Student: The binder covers a helical surface of the target, where leucine and alanine lie beside histidine and arginine. The target is a Fis family transcriptional regulator from Caballeronia humi, possibly just one domain.

Target sequence: MKKVSHPLKVGMRGTAVVRLHDALQLCLDLGILLAESPRDRAQFALALAHDRARALYGDATATLVNRFQGEHRLLTNGEVDAAVADALNELMRGWDSVTLH

Starting minibinder: MREKIYAYYRSLSPEDREVAKEKAEQLIRMFEKDGDEENAEKARNILRFMELADEEDREKARETLEKIDEEFVRGFFSGPLSAVQ

Folding the sequences together gives this model.
């Protein structure tokens, strides 16, 4: 997976935003982004796929970034700064190592 | 990548296949409400792919999936499919 860049926030579009969407989806699949139930996980995945197809940092993307920030004790503002990007990239690097075997 | 998606989909439980189809149906409705016909048609073809895959019509499922750009397909089937990249 390609690295997540920063800064990113609501209203931005493009390939950098799609990289964020892929990182967020991975976190959701691995349980790193908490979902209260399989239904909640499915709803997050749906909203994320909707934003991703439009390459848009929409409200759903901001909500998931905000949840990631809260779960990782980062500044909780729904925007991707260096701390968010570094945390996501660290998790993706670890996952790539696991999935190569 | 598209050949891996057929195998991946066939490996899902019946319950997980139904979840995947519900996701596609909901995406279709969301894109239709947006007026985003291009993405709505892509989501319709994903649903058609899954229906054909359920019937084990591999060749028609493959043909249907080829109508959709790879980035959209990868985005829809992300997570487990990301693990096989």
């Amino acid at each position: 997976m390609k690295k997540v860049s920063h800064p990113l926030k609501v209203g931005m579009r493009g390939t950098a935003v799609v990289r964020l969407h892929d990182a967020l989806q991975l976190c959701l699949d691995l349980g790193i982004l908490l979902a209260e139930s399989p239904r909640d996980r499915a709803q997050f995945a749906l909203a994320l796929a909707h934003d991703r197809a439009r390459a848009l940092y929409g409200d759903a993307t901001a909500t998931l970034v905000n949840r990631f920030q809260g779960e990782h004790r980062l500044l909780t503002n729904g925007e991707v700064d260096a701390a968010v990007a570094d945390a996501l990239n660290e998790l993706m690097r670890g996952w790539d190592s696991v999935t190569l075997h | 990548m598209r050949e891996k998606i057929y195998a991946y989909y066939r490996s899902l439980s019946p319950e997980d296949r139904e979840v995947a189809k519900e996701k596609a149906e909901q995406l279709i409705r969301m894109f239709e409400k947006d007026g985003d016909e291009e993405n709505a048609e892509k989501a319709r073809n994903i649903l058609r792919f899954m229906e054909l895959a359920d019937e084990e019509d591999r060749e028609k499922a493959r043909e249907t999936l080829e109508k959709i750009d790879e980035e959209f397909v990868r985005g829809f089937f992300s997570g487990p499919l990301s693990a096989v990249q």

How do they meet?

Tutor: Structures and binding effects alike are predictions, and may be mistaken. Binder helix 2 lies across target Leu46, Ala49, His50, Ala53 and Arg54, while helix 5 reaches target Arg52, Ala53 and Asp22. Each trial edits the parent, the best binder so far.

Student: The first trial combines E55R, R62K and P80V. Of these, only Pro80 reaches the target, grazing its Asp29. What happens?

Tutor: Computed binding drops steeply, and the binder has no reliable placement. Such sparse contacts don't explain the loss.

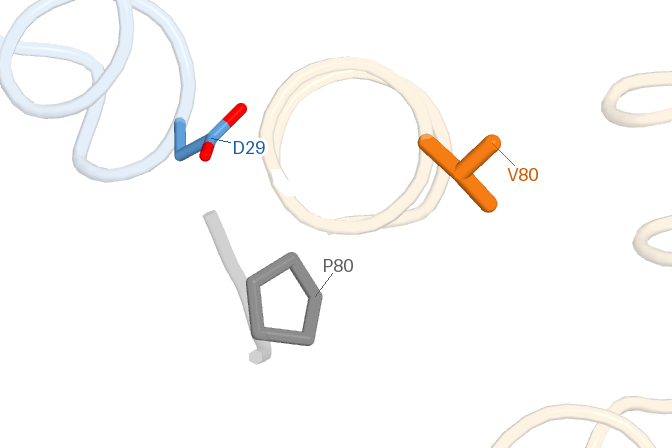
P80V overlaid on the parent's pose near target Asp29, with the old side chain gray, the new orange and target residues blue. These views use one predicted model apiece and draw its polar contacts as dashes; the description keeps to bonds found in a majority of the models.

Student: What about E71F? Binder Glu71 makes a salt bridge and a backbone hydrogen bond with target Arg52.

Tutor: Predicted affinity decreases sharply, leaving the docking uncertain. Phenylalanine cannot pair with arginine's charge as glutamate does, and its ring may fit poorly.

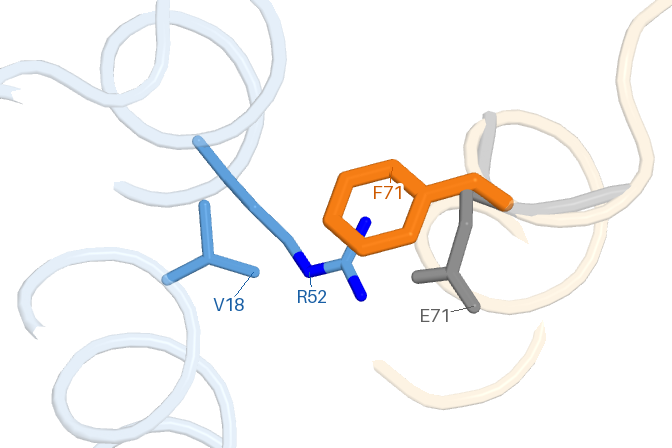
E71F overlaid near target Val18 and Arg52.

Student: Next come K23R, L27Y and N39Q. Leu27 rests on target Leu46, Ala49 and His50. Lys23 skims target Ala45, Leu46 and Ala49, and Asn39 brushes target Ala53 and Arg54.

Tutor: Computed binding goes far down, with no convincing complex. Tyrosine may be too bulky for leucine's place, though any of the edits could contribute.

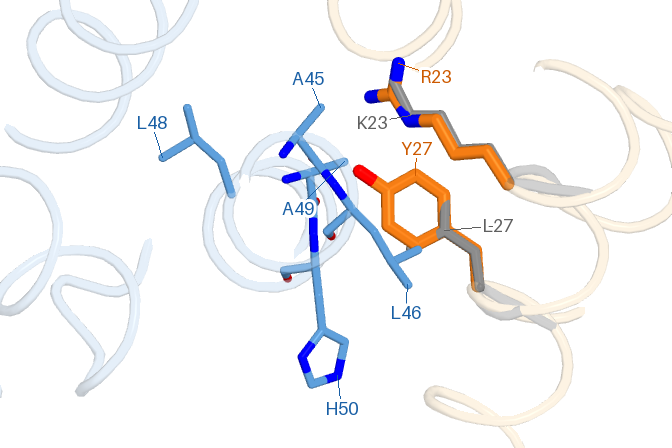
L27Y and K23R overlaid near target Ala45, Leu46, Ala49 and His50.

Student: And G75A, where the glycine lightly touches target Arg52?

Tutor: Predicted affinity decreases greatly, and no dependable pose emerges. Perhaps helix 5 has no room here for even a methyl group.

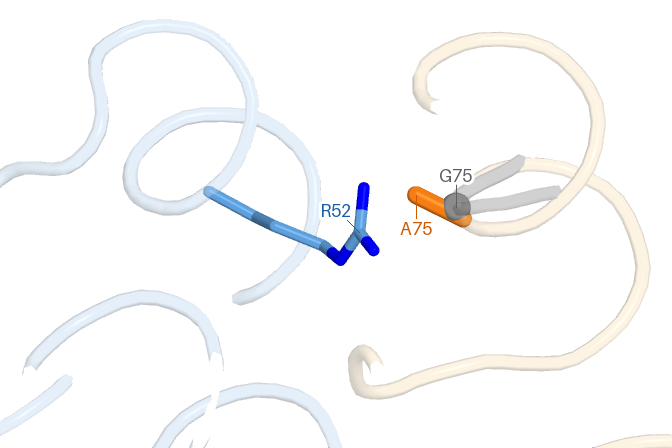
G75A overlaid near target Arg52.

Student: R62L replaces a helix 4 arginine that has no lasting target contact. Does it matter?

Tutor: Computed binding holds about level, so the parent stays. Leucine finds no target partner either, which probably explains it.

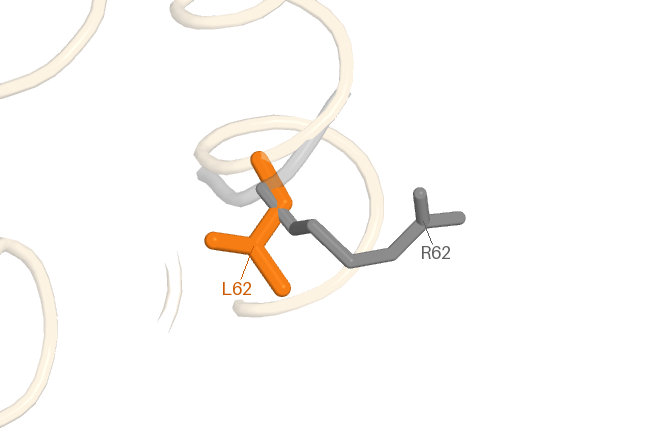
R62L, with no target residue close enough to draw.

Student: What of A7R, K23L and G79A? Ala7 is off the interface, Lys23 skims the patch around target Leu46, and Gly79 grazes target Gln25 and Asp29.

Tutor: Predicted affinity increases, and all three edits carry forward. The pose shifts, setting Leu23 against target Leu46, and Ala79 against target Ala45 and Leu46. Binder Glu22 gains a salt bridge to target Arg39, binder Gln26 a hydrogen bond to target Gln43, and binder Ser82 a backbone hydrogen bond to target Arg41. Binder Leu27 leaves target Ala49. Burying more nonpolar surface plausibly helps, but no single edit can take the credit.

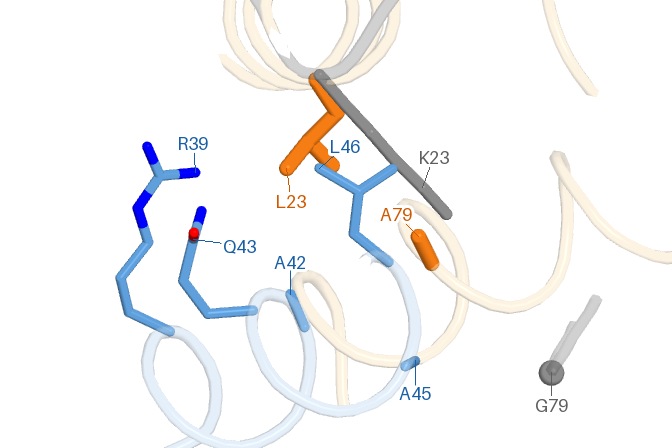
G79A and K23L near target Ala42, Gln43, Ala45 and Leu46, with the old binder overlaid on the new pose.

Student: Now L27V, D36N and E71D. Leu27 sits against target Leu46 and His50, loop residue Asp36 brushes target Arg54, and Glu71 pairs with target Arg52.

Tutor: Computed binding plunges, and placement becomes unreliable. Valine and aspartate keep the old chemistry but are shorter, so they may not reach their partners.

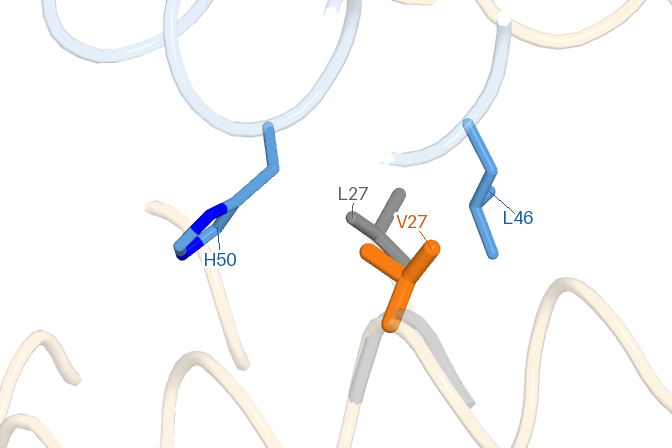
L27V overlaid near target Leu46 and His50.

Student: How about L23S, Q26E and F72D? Leu23 and Gln26 cover target Leu46, Gln26 also hydrogen-bonds to target Gln43, and Phe72 covers target Ala53.

Tutor: Predicted affinity decreases. Ser23 only grazes target Leu46, Glu26 keeps its packing without the hydrogen bond, and Asp72 loses steady contact. Binder Glu22 loses its salt bridge, although binder Phe76 now meets target Ala53. Small polar side chains probably cover these nonpolar spots poorly.

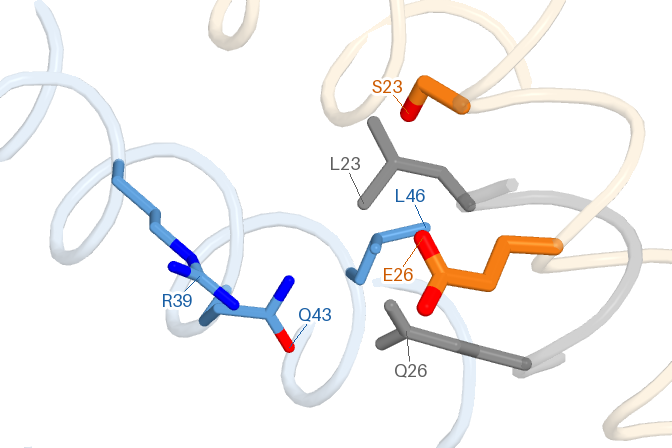
Q26E and L23S with target Arg39, Gln43 and Leu46.

Student: And L23R, M30I and F72P? Leu23 leans on target Leu46, Met30 on target Leu46 and His50, and Phe72 on target Ala53.

Tutor: Computed binding goes down heavily, without a credible pose. Proline may disrupt helix 5, and arginine brings charge to a nonpolar contact, but their effects can't be separated.

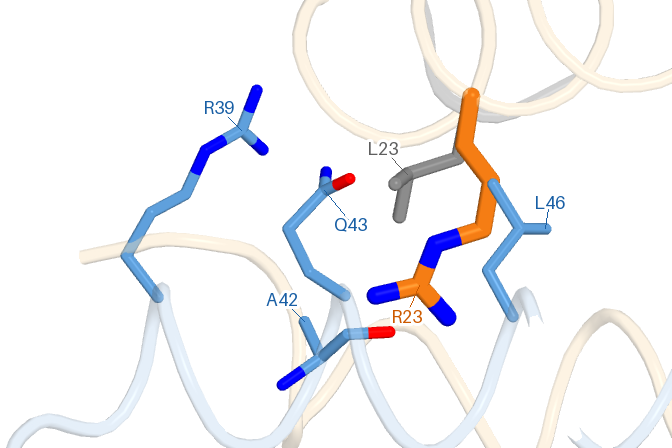
L23R overlaid near target Arg39, Ala42, Gln43 and Leu46.

Student: E55R, P80V and L81A all change residues lacking steady target contact in this parent. What follows?

Tutor: Computed binding goes up, making this the parent. The new residues stay off the target, while binder Glu71 settles against target Arg52 and binder Ser82 loses its backbone hydrogen bond. That doesn't clearly explain the gain. E55R and P80V also appeared in the first trial's loss, so the accompanying edits or the parent seem to matter.

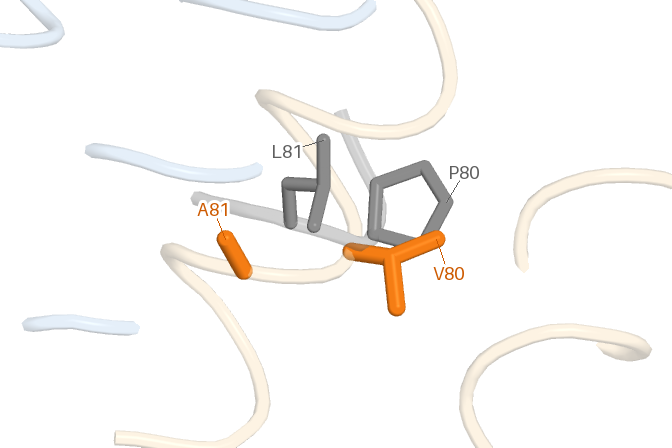
L81A and P80V, with no target residue in drawing range.

Student: Consider F31Y, E71K and S82E. Phe31 lies on target His50, Ala53 and Arg54, Glu71 on target Arg52, and Ser82 on target Arg41 and Ala42.

Tutor: There is a large decrease in predicted affinity, and the docking is unresolved. Lysine may repel target Arg52, while the other edits add polar bulk at existing contacts.

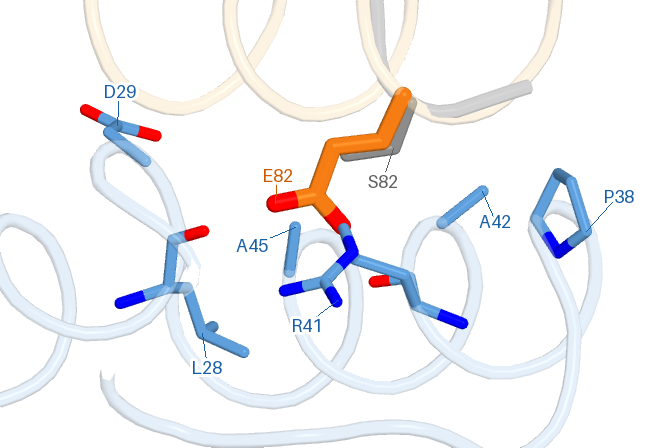
S82E overlaid near target Asp29, Pro38, Arg41 and Ala42.

Student: What does M50L do? Binder Met50, in helix 3, makes no sustained target contact.

Tutor: Predicted affinity increases, and the edit is kept. Leu50 doesn't engage the target either. It might steady the binder's fold, but the contacts offer no explanation.

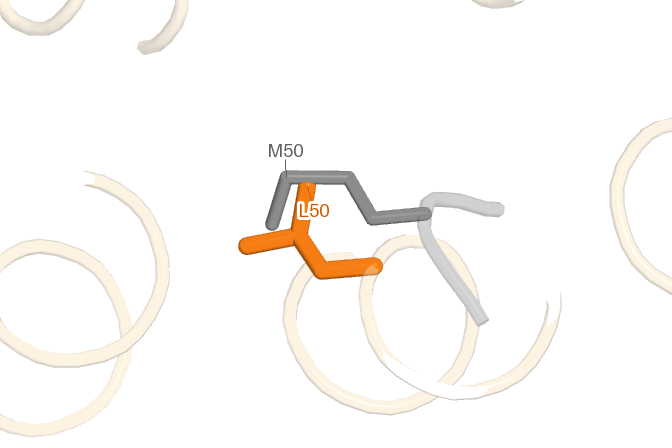
M50L, with no target residue near enough to show.

Student: Then L23K, M30R and A81L? Leu23 now just brushes target Gln43 and Leu46, Met30 rests on target His50, and Ala81 has no target partner.

Tutor: Computed binding falls a long way, with no trustworthy arrangement. Added positive charge may suit this partly nonpolar, arginine-bordered surface poorly.

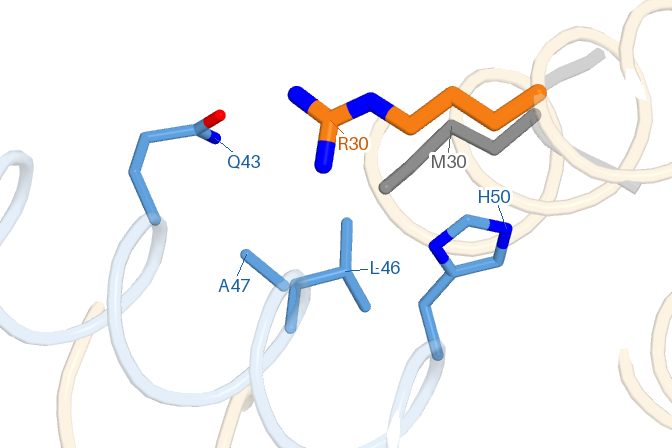
M30R overlaid near target Gln43, Leu46, Ala47 and His50.

Student: And F76I, where the phenylalanine presses on target Leu46?

Tutor: Predicted affinity is essentially unchanged, and the parent keeps Phe76. Isoleucine only skims target Leu46 and Ala49, suggesting that the ring's packing is dispensable.

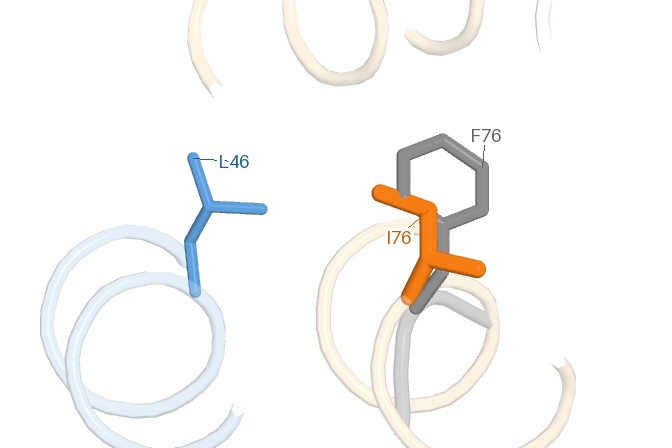
F76I beside target Leu46.

Student: N39G removes a helix 3 side chain that lightly touches target Ala53 and Arg54. How does it fare?

Tutor: Computed binding goes down. Gly39 loses those contacts, though binder Met30 gains target Ala47 and binder Ser78 hydrogen-bonds to target Gln25 and Asp29. Glycine's flexibility may weaken the helix enough to outweigh the additions.

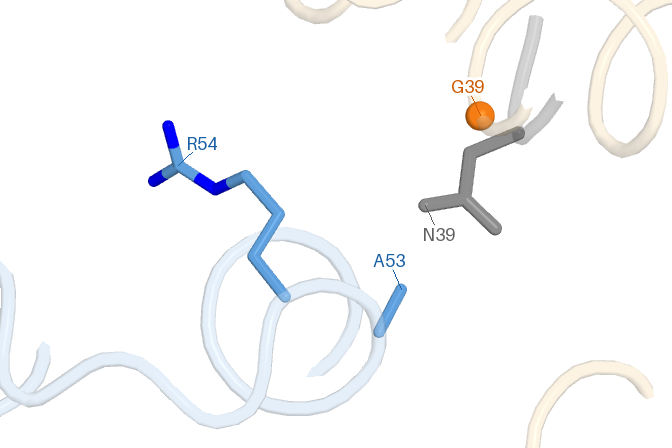
N39G with target Ala53 and Arg54.

Student: What about L23M, F31L and A79L? Leu23 grazes target Gln43 and Leu46, Phe31 spans target His50, Ala53 and Arg54, and Ala79 nestles against target Ala45 and Leu46.

Tutor: Predicted affinity decreases steeply, and no clear pose remains. Leucine might be too large at binder position 79, yet cover less than the ring at 31.

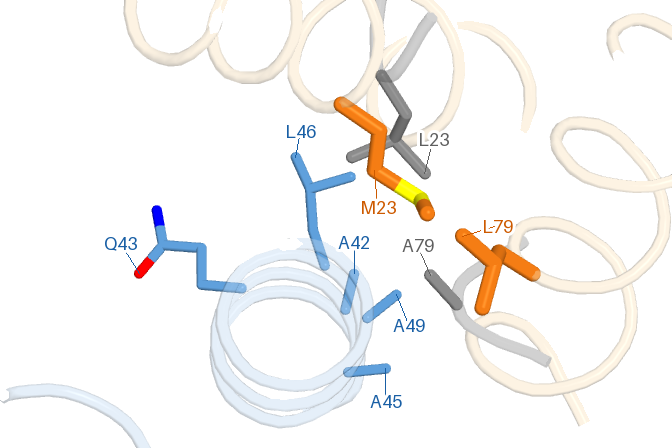
A79L and L23M with target Ala42, Gln43, Ala45, Leu46 and Ala49.

Student: Which design is best overall?

Tutor: The one carrying A7R, K23L, M50L, E55R, G79A, P80V and L81A. Its computed binding is far above the start's, and its interface is confidently predicted.

Final sequence: MREKIYRYYRSLSPEDREVAKELAEQLIRMFEKDGDEENAEKARNILRFLELADREDREKARETLEKIDEEFVRGFFSAVASAVQ

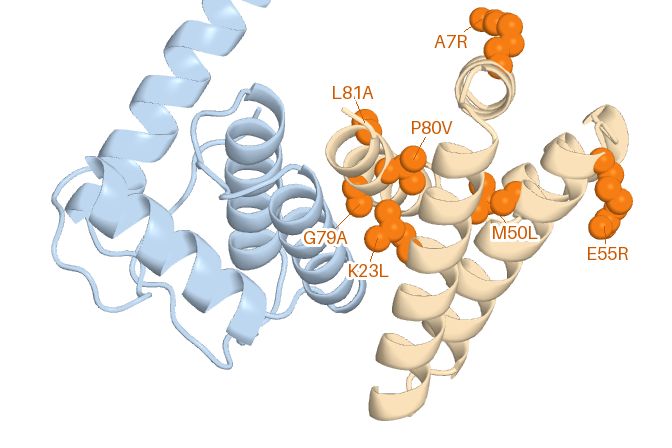
The final complex, with the target pale blue, the binder pale orange and side chains changed from the start as orange spheres.

Student: So what does this target want from a binder?

Tutor: The predictions favor nonpolar cover over target Leu46, His50 and Ala53, edged with polar partners. Binder helix 2 supplies Leu27, Met30 and aromatic Phe31, with Leu23 alongside. Its Gln26 hydrogen-bonds to target Gln43, and its Asp34, never edited, engages target His50 and Arg54.

On binder helix 5, they favor Glu71 against target Arg52, Phe72 on target Ala53, glycine at 75, small Ala79 against target Ala45 and Leu46, and Ser82 beside target Arg41 and Ala42. Binder position 76 accepts phenylalanine or isoleucine. Away from the interface, they prefer binder Leu50 to methionine.

They disfavor phenylalanine at binder position 71, alanine at 75 and glycine at 39. Less certainly, because those edits came in groups, they also argue against charge at 23, 30 or 72, resizing 27 or 31, a shorter or positive residue at 71, proline at 72, and bulk at 79.